Reading a nanobody interface on ClpS

The target is ClpS, the ATP-dependent Clp protease adapter protein from Shinella: MSNGDTVLTPKTTVKPKLERPRLYKVILVNDDYTPREFVVLVLKAVFGMSEETSHRVMLTAHKMGTSVVVVCARDIAETKAKEATDLAKEAGFPLLFQTEPEE

The starting binder is a nanobody: QVQLVESGGGLVQPGGSLRLSCAASGFTSDILFMGWYRQAPGKQRELVARFFSDGDTDYADSVKGRFTISGDNAKNTVYLQMNSLKPEDTAVYYCNAVPNDASLRVSELLYWGQGTQVTVSS

The target's site comprises helical residues Glu37, Phe38, Leu41, Lys44, Ala45, Val46, Glu83, Leu87, Glu90 and Ala91, with loop residues Pro35, Gly92 and Phe93. Every substitution is in the nanobody, numbered sequentially, and is made on the current lead, initially the starting design. All structures and binding effects here are computed predictions, not measurements.

In CDR3, Pro99 and Asn100 only graze target Leu41. Is predicted binding after P99L/N100D up, down or flat? Up, and this mutant becomes the current lead. The new residues still just graze Leu41, while binder Leu109 loosens against target Leu87. The contacts do not explain the gain, though losing proline may relax the loop.

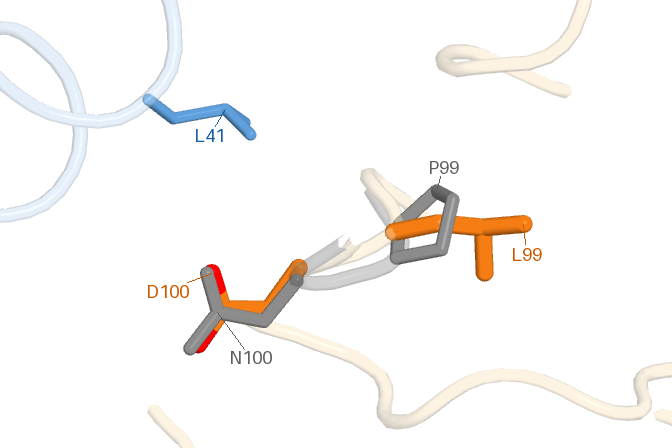
P99L/N100D beside target Leu41, with old side chains gray, new ones orange and target residues blue. Throughout, dashed lines are the polar contacts of just the one model drawn; the description keeps to bonds found in a majority of the models.

CDR1's Leu32 rests against target Glu37 and Phe38, and CDR2's Arg50 against target Phe93. Evaluate L32Y/R50L: better binder, worse or equivalent? Much worse, by prediction, with no reliable placement on the target. Tyrosine's hydroxyl may fit poorly, or arginine's long reach may be missed.

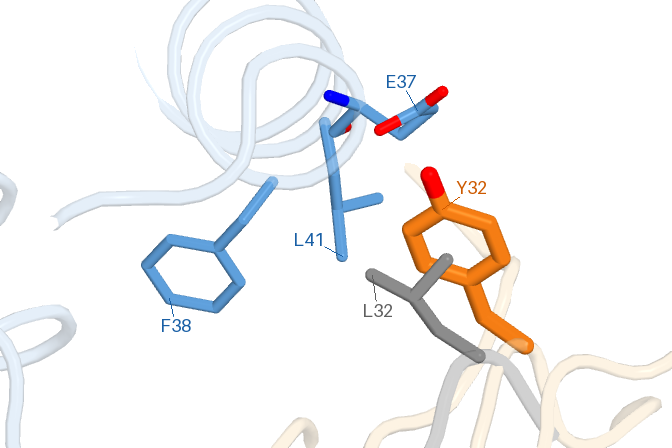
L32Y with target Glu37, Phe38 and Leu41.

Next to Leu32, binder Phe33 meets target Phe38 and Phe93. Does L32R/F33I improve predicted binding? No, it is a large regression, and the binding mode becomes uncertain. Arginine might have paired with target Glu37, but adding charge and removing a ring probably suits this aromatic patch badly.

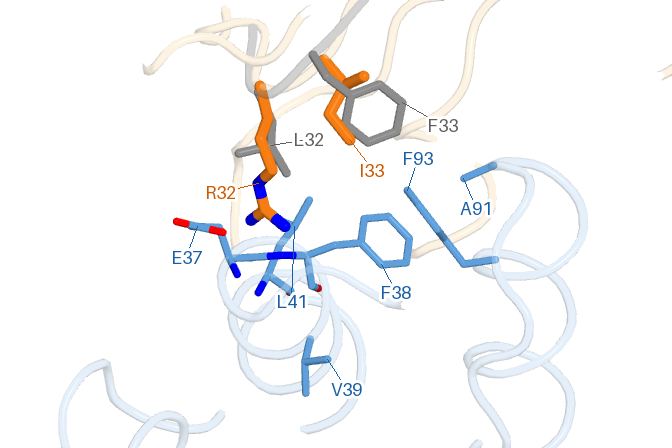
L32R/F33I overlaid on the lead's pose, near target Glu37, Phe38 and Phe93.

Leu99 and Asp100 skim target Leu41. Up, down or flat: modelled binding after L99S/D100G? About flat, so the lead stays. The smaller residues skim Leu41 too, suggesting that neither of the old side chains supplies much grip.

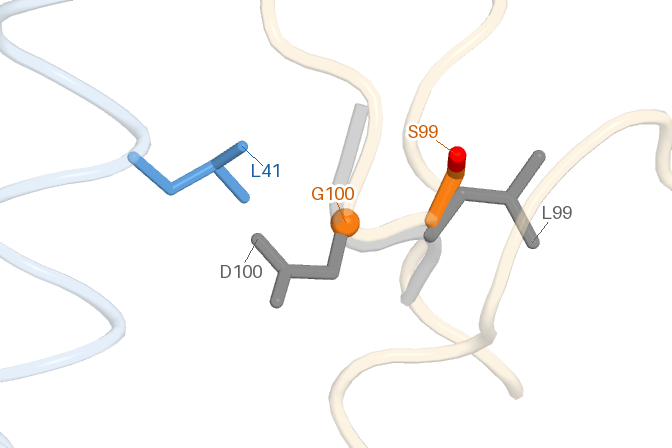
L99S/D100G beside target Leu41.

Leu32 lies on target Glu37 and Phe38, while CDR3's Leu109 brushes target Ala45 and Leu87. Is L32H/L109V a better, worse or equivalent binder? A far worse one is predicted, with no dependable pose. Histidine may be too polar beside Phe38, or valine too short to reach the helices.

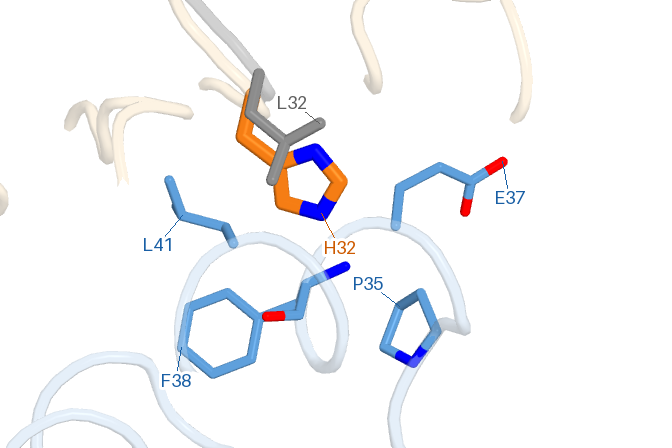
L32H overlaid on the lead's pose, near target Glu37 and Phe38.

CDR2's Asp54 sits near the like charge of target Glu37, and CDR3's Ala102 touches target Lys44 and Ala45. Is D54G/A102L an improvement? No, predicted binding falls sharply. Gly54 makes no lasting contact, and Leu102 keeps alanine's partners. That leaves the drop unexplained, although leucine could crowd the helix or glycine loosen CDR2.

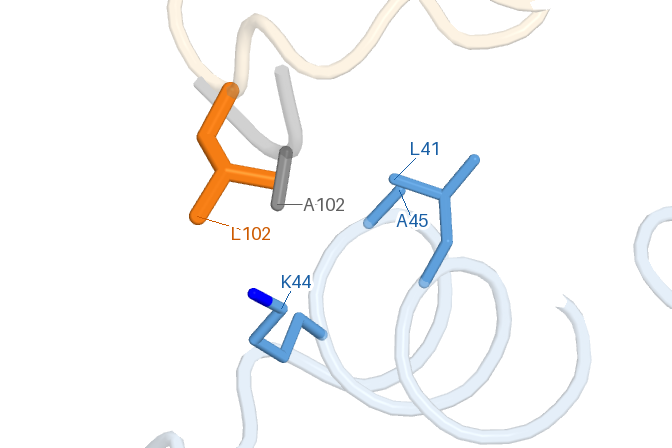
A102L with target Leu41, Lys44 and Ala45.

Return to Leu32, on target Glu37 and Phe38, and Arg50, on target Phe93. Does L32Y/R50E send computed binding up, down or nowhere? Far down, with no trustworthy pose. Glutamate brings negative charge to an already acidic site, but both Arg50 mutants also carry Tyr32, so we cannot separate the causes.

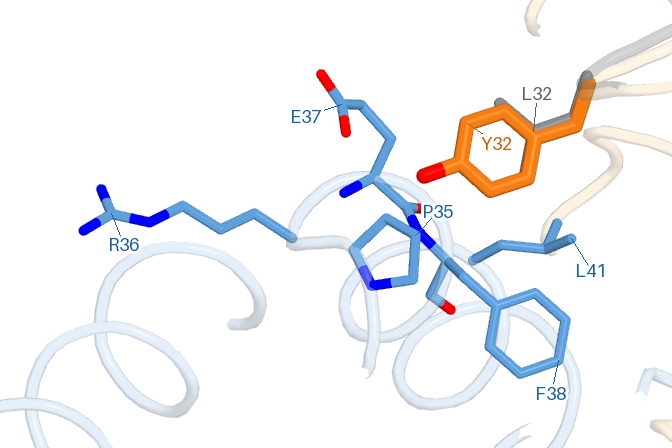
L32Y overlaid on the lead's pose, near target Pro35, Glu37 and Phe38.

CDR3's Val98 contacts target Phe38, and Leu99 grazes target Leu41. Evaluate V98I/L99K: better, worse or equivalent? A worse binder, as modelled. Ile98 reaches Leu41 as well as Phe38, and Lys99 remains marginal. An added contact need not help: the bulk may crowd the loop, or lysine may be repelled by target Lys44.

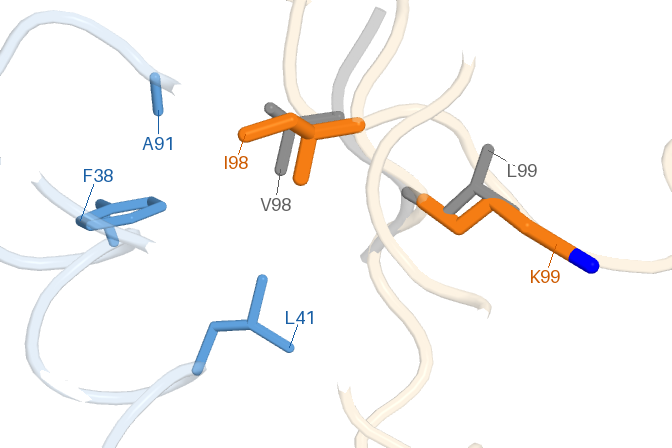
V98I/L99K with target Phe38, Leu41 and Ala91.

Phe33 began against target Phe38 and Phe93, and Leu109 lightly touches target Ala45 and Leu87. Does F33V/L109Y improve matters? No, a large regression is predicted, and the pose is unresolved. Valine probably cannot cover what a ring covers, and tyrosine may be too big at 109.

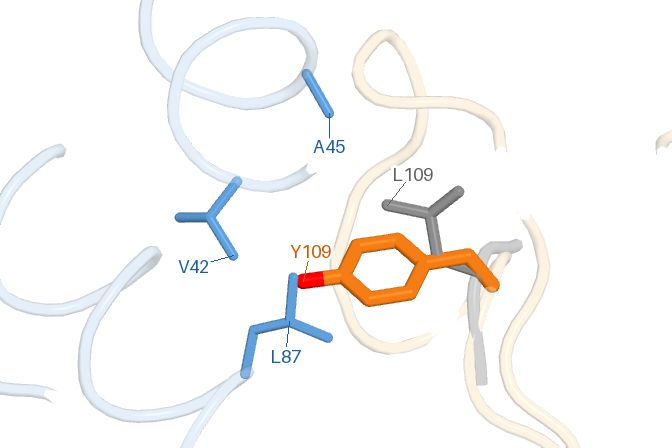
L109Y overlaid on the lead's pose, near target Val42, Ala45 and Leu87.

Beside the lightly engaged Leu109, binder Leu110 leans on target Glu90. Expected binding after L109A/L110Y: up, down or flat? Steeply down, with no convincing placement. Alanine gives up nonpolar surface, while tyrosine's rigid ring may not fit against the helix.

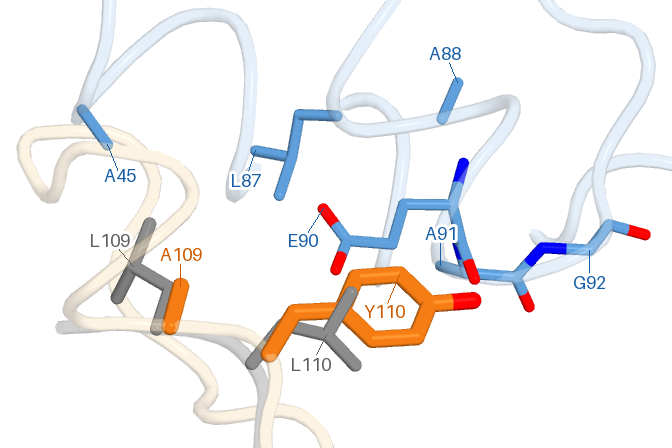
L109A/L110Y overlaid on the lead's pose, near target Leu87, Glu90 and Ala91.

CDR3's Val106 nestles against target Glu83 and Leu87, and Leu32 against target Glu37 and Phe38. Is L32E/V106Y better, worse or equivalent? Much worse in the prediction, which finds no firm pose. Glu32 would face the like charge of Glu37, and tyrosine could overfill valine's space.

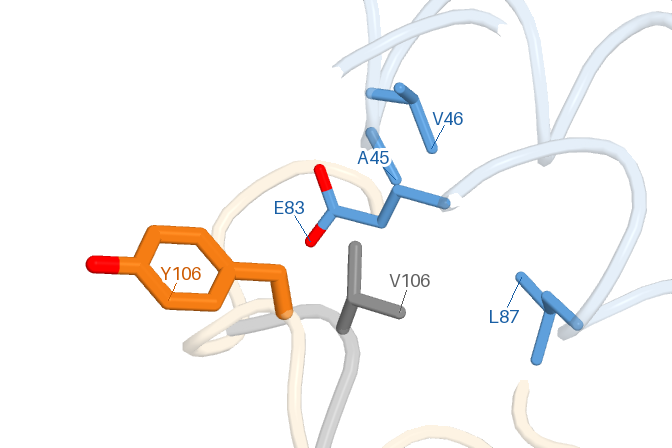
V106Y overlaid on the lead's pose, near target Val46, Glu83 and Leu87.

Again take Leu32, on target Glu37 and Phe38, now with Leu110, on target Glu90. Does L32F/L110I improve predicted binding? Yes, and it becomes the current lead. Phe32 keeps leucine's partners, while Ile110 spans target Leu87, Glu90 and Ala91. Binder Arg50 gains a hydrogen bond to the backbone of target Gly92, and Leu109 settles back onto Leu87. Binder Asp54 no longer sits near Glu37, and Val98 loses Phe38. Both substitutions stay nonpolar while changing shape, which plausibly seats the nanobody better, though neither can be credited alone.

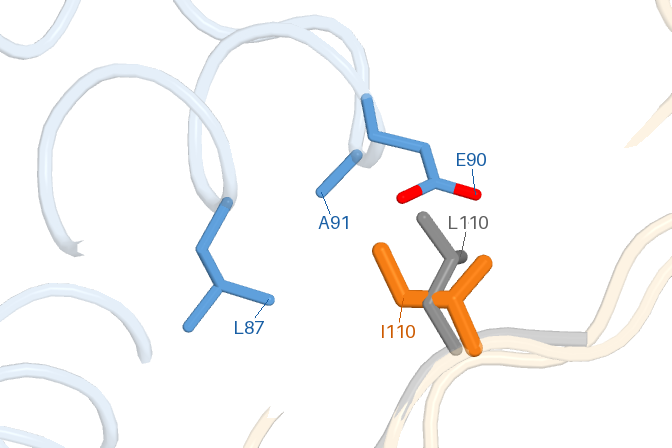
L110I with target Leu87, Glu90 and Ala91.

Ile110 now covers target Leu87, Glu90 and Ala91, while Asp100 skims target Leu41. Up, down or flat after D100Q/I110Y? Predicted binding is far down, and the pose is in doubt. Position 100 has accepted several residues, so tyrosine's bulk at 110 is the likelier cause.

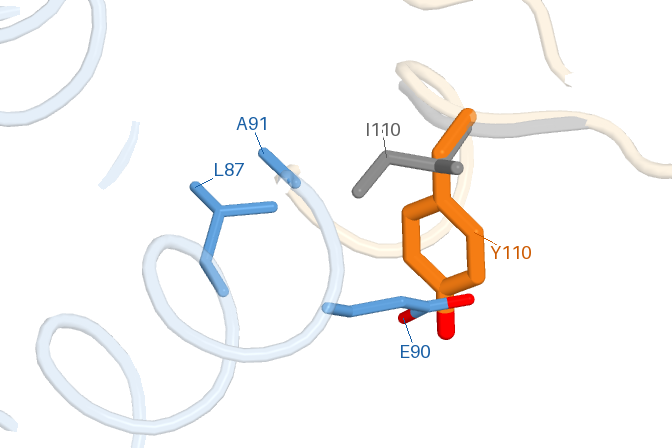
I110Y overlaid on the lead's pose, near target Leu87, Glu90 and Ala91.

Leu109 and Ile110 share target Leu87, with Ile110 extending to Glu90 and Ala91. Evaluate L109Y/I110N: better, worse or equivalent? A far worse binder is computed, without a credible pose. Asparagine is near isoleucine in size but polar, so it may cover Leu87 poorly; Tyr109 may also clash.

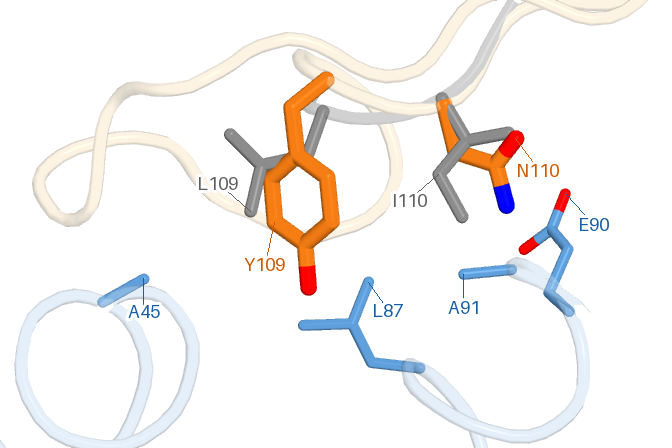
L109Y/I110N overlaid on the lead's pose, near target Ala45, Leu87 and Glu90.

Val106, beside target Glu83, and Ile110, beside target Glu90, both touch Leu87. Is V106N/I110R an improvement? No, a major regression is predicted, with no settled placement. The glutamates might seem to invite polar partners, but covering the leucine between them appears to matter more.

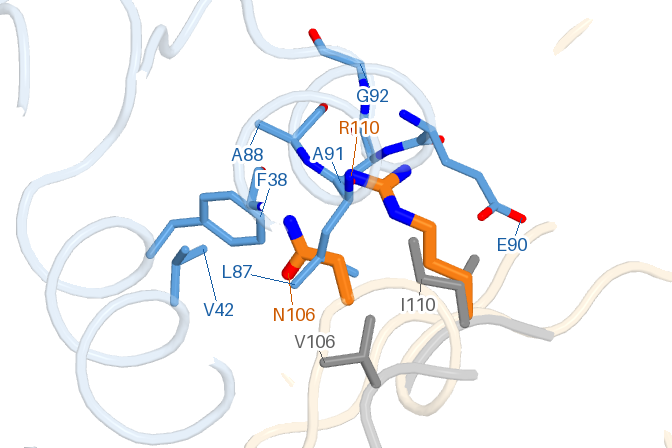
V106N/I110R overlaid on the lead's pose, near target Leu87, Glu90 and Ala91.

Phe33 now lies against target Ala91 and Phe93, and Asp54 has no lasting partner. Is modelled binding after F33Y/D54N up, down or flat? Up, giving a new lead. Tyr33 keeps both contacts and adds a hydrogen bond to Ala91's backbone, while Asn54 stays unengaged. Binder Phe32 extends to target Pro35 and Phe93, and Val98 meets Ala91. The new bond is a plausible cause, but removing a negative charge near an acidic site could also help.

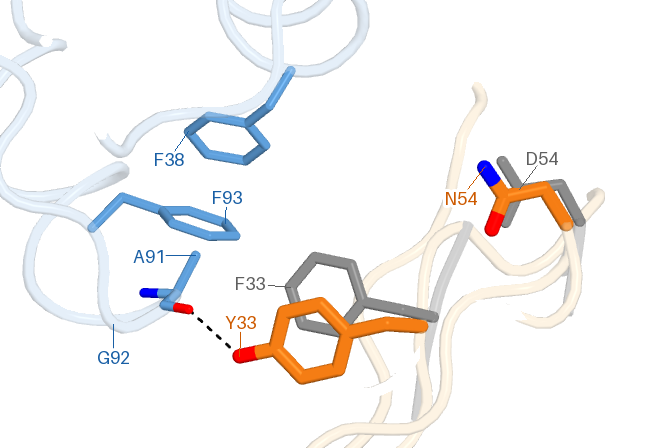
F33Y/D54N with target Phe38, Ala91, Gly92 and Phe93.

Tyr33 holds target Ala91 and Phe93, and Asp100 grazes target Leu41. Is Y33G/D100E better, worse or equivalent? Far worse, by prediction. Gly33 has no persistent contact and Glu100 remains marginal, so losing the ring and its hydrogen bond is the probable cause.

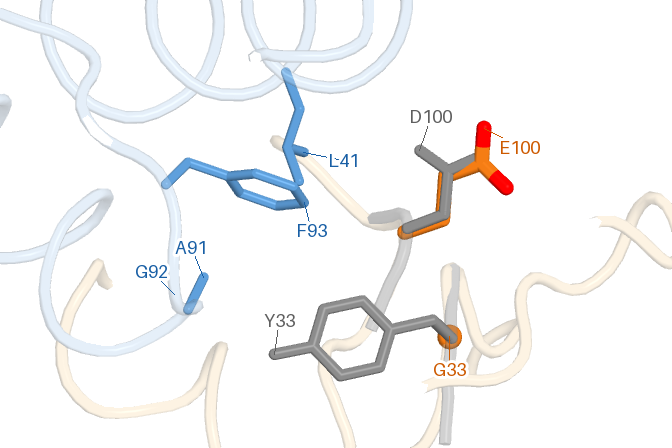
Y33G/D100E with target Leu41, Ala91, Gly92 and Phe93.

The best design overall carries L32F/F33Y/D54N/P99L/N100D/L110I. It is predicted to bind far better than the start, with a confidently modelled interface.

Its sequence is: QVQLVESGGGLVQPGGSLRLSCAASGFTSDIFYMGWYRQAPGKQRELVARFFSNGDTDYADSVKGRFTISGDNAKNTVYLQMNSLKPEDTAVYYCNAVLDDASLRVSELIYWGQGTQVTVSS

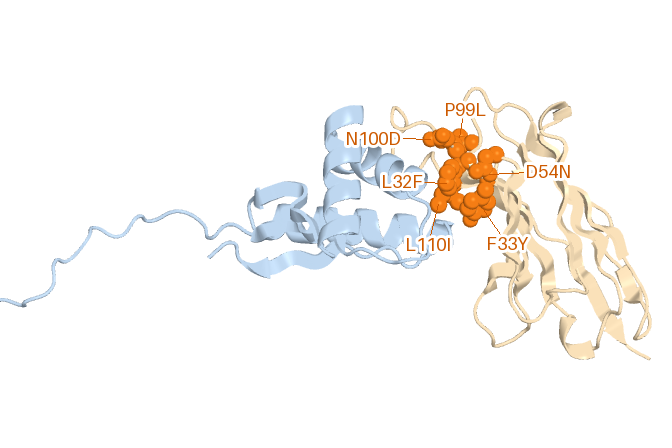
The final complex, with the target pale blue, the binder pale orange and side chains that differ from the start as orange spheres.

What, then, does this target want? The predictions favor aromatic binder residues around target Pro35, Phe38 and Phe93: nonpolar Phe32, Tyr33 and the unchanged Phe52. They favor hydrogen bonds to the target's backbone, with binder Tyr33, Tyr37 and Arg50 all reaching Ala91, and Arg50 also reaching Gly92. Over target Leu87 they favor aliphatic side chains, namely binder Val106, Leu109 and Ile110. Binder Val98 on target Ala91, Ala102 on Lys44 and Ala45, and Trp112, hydrogen bonded to Glu90, complete the interface. Binder positions 54, 99 and 100 contribute little direct contact.

Because substitutions came in pairs, the cautions are inferences. The predictions argue against polar or charged side chains at binder position 32, even tyrosine, against losing the ring at 33 or the arginine at 50, against extra bulk at 98 or 102, and against aromatic or polar replacements at 106, 109 and 110.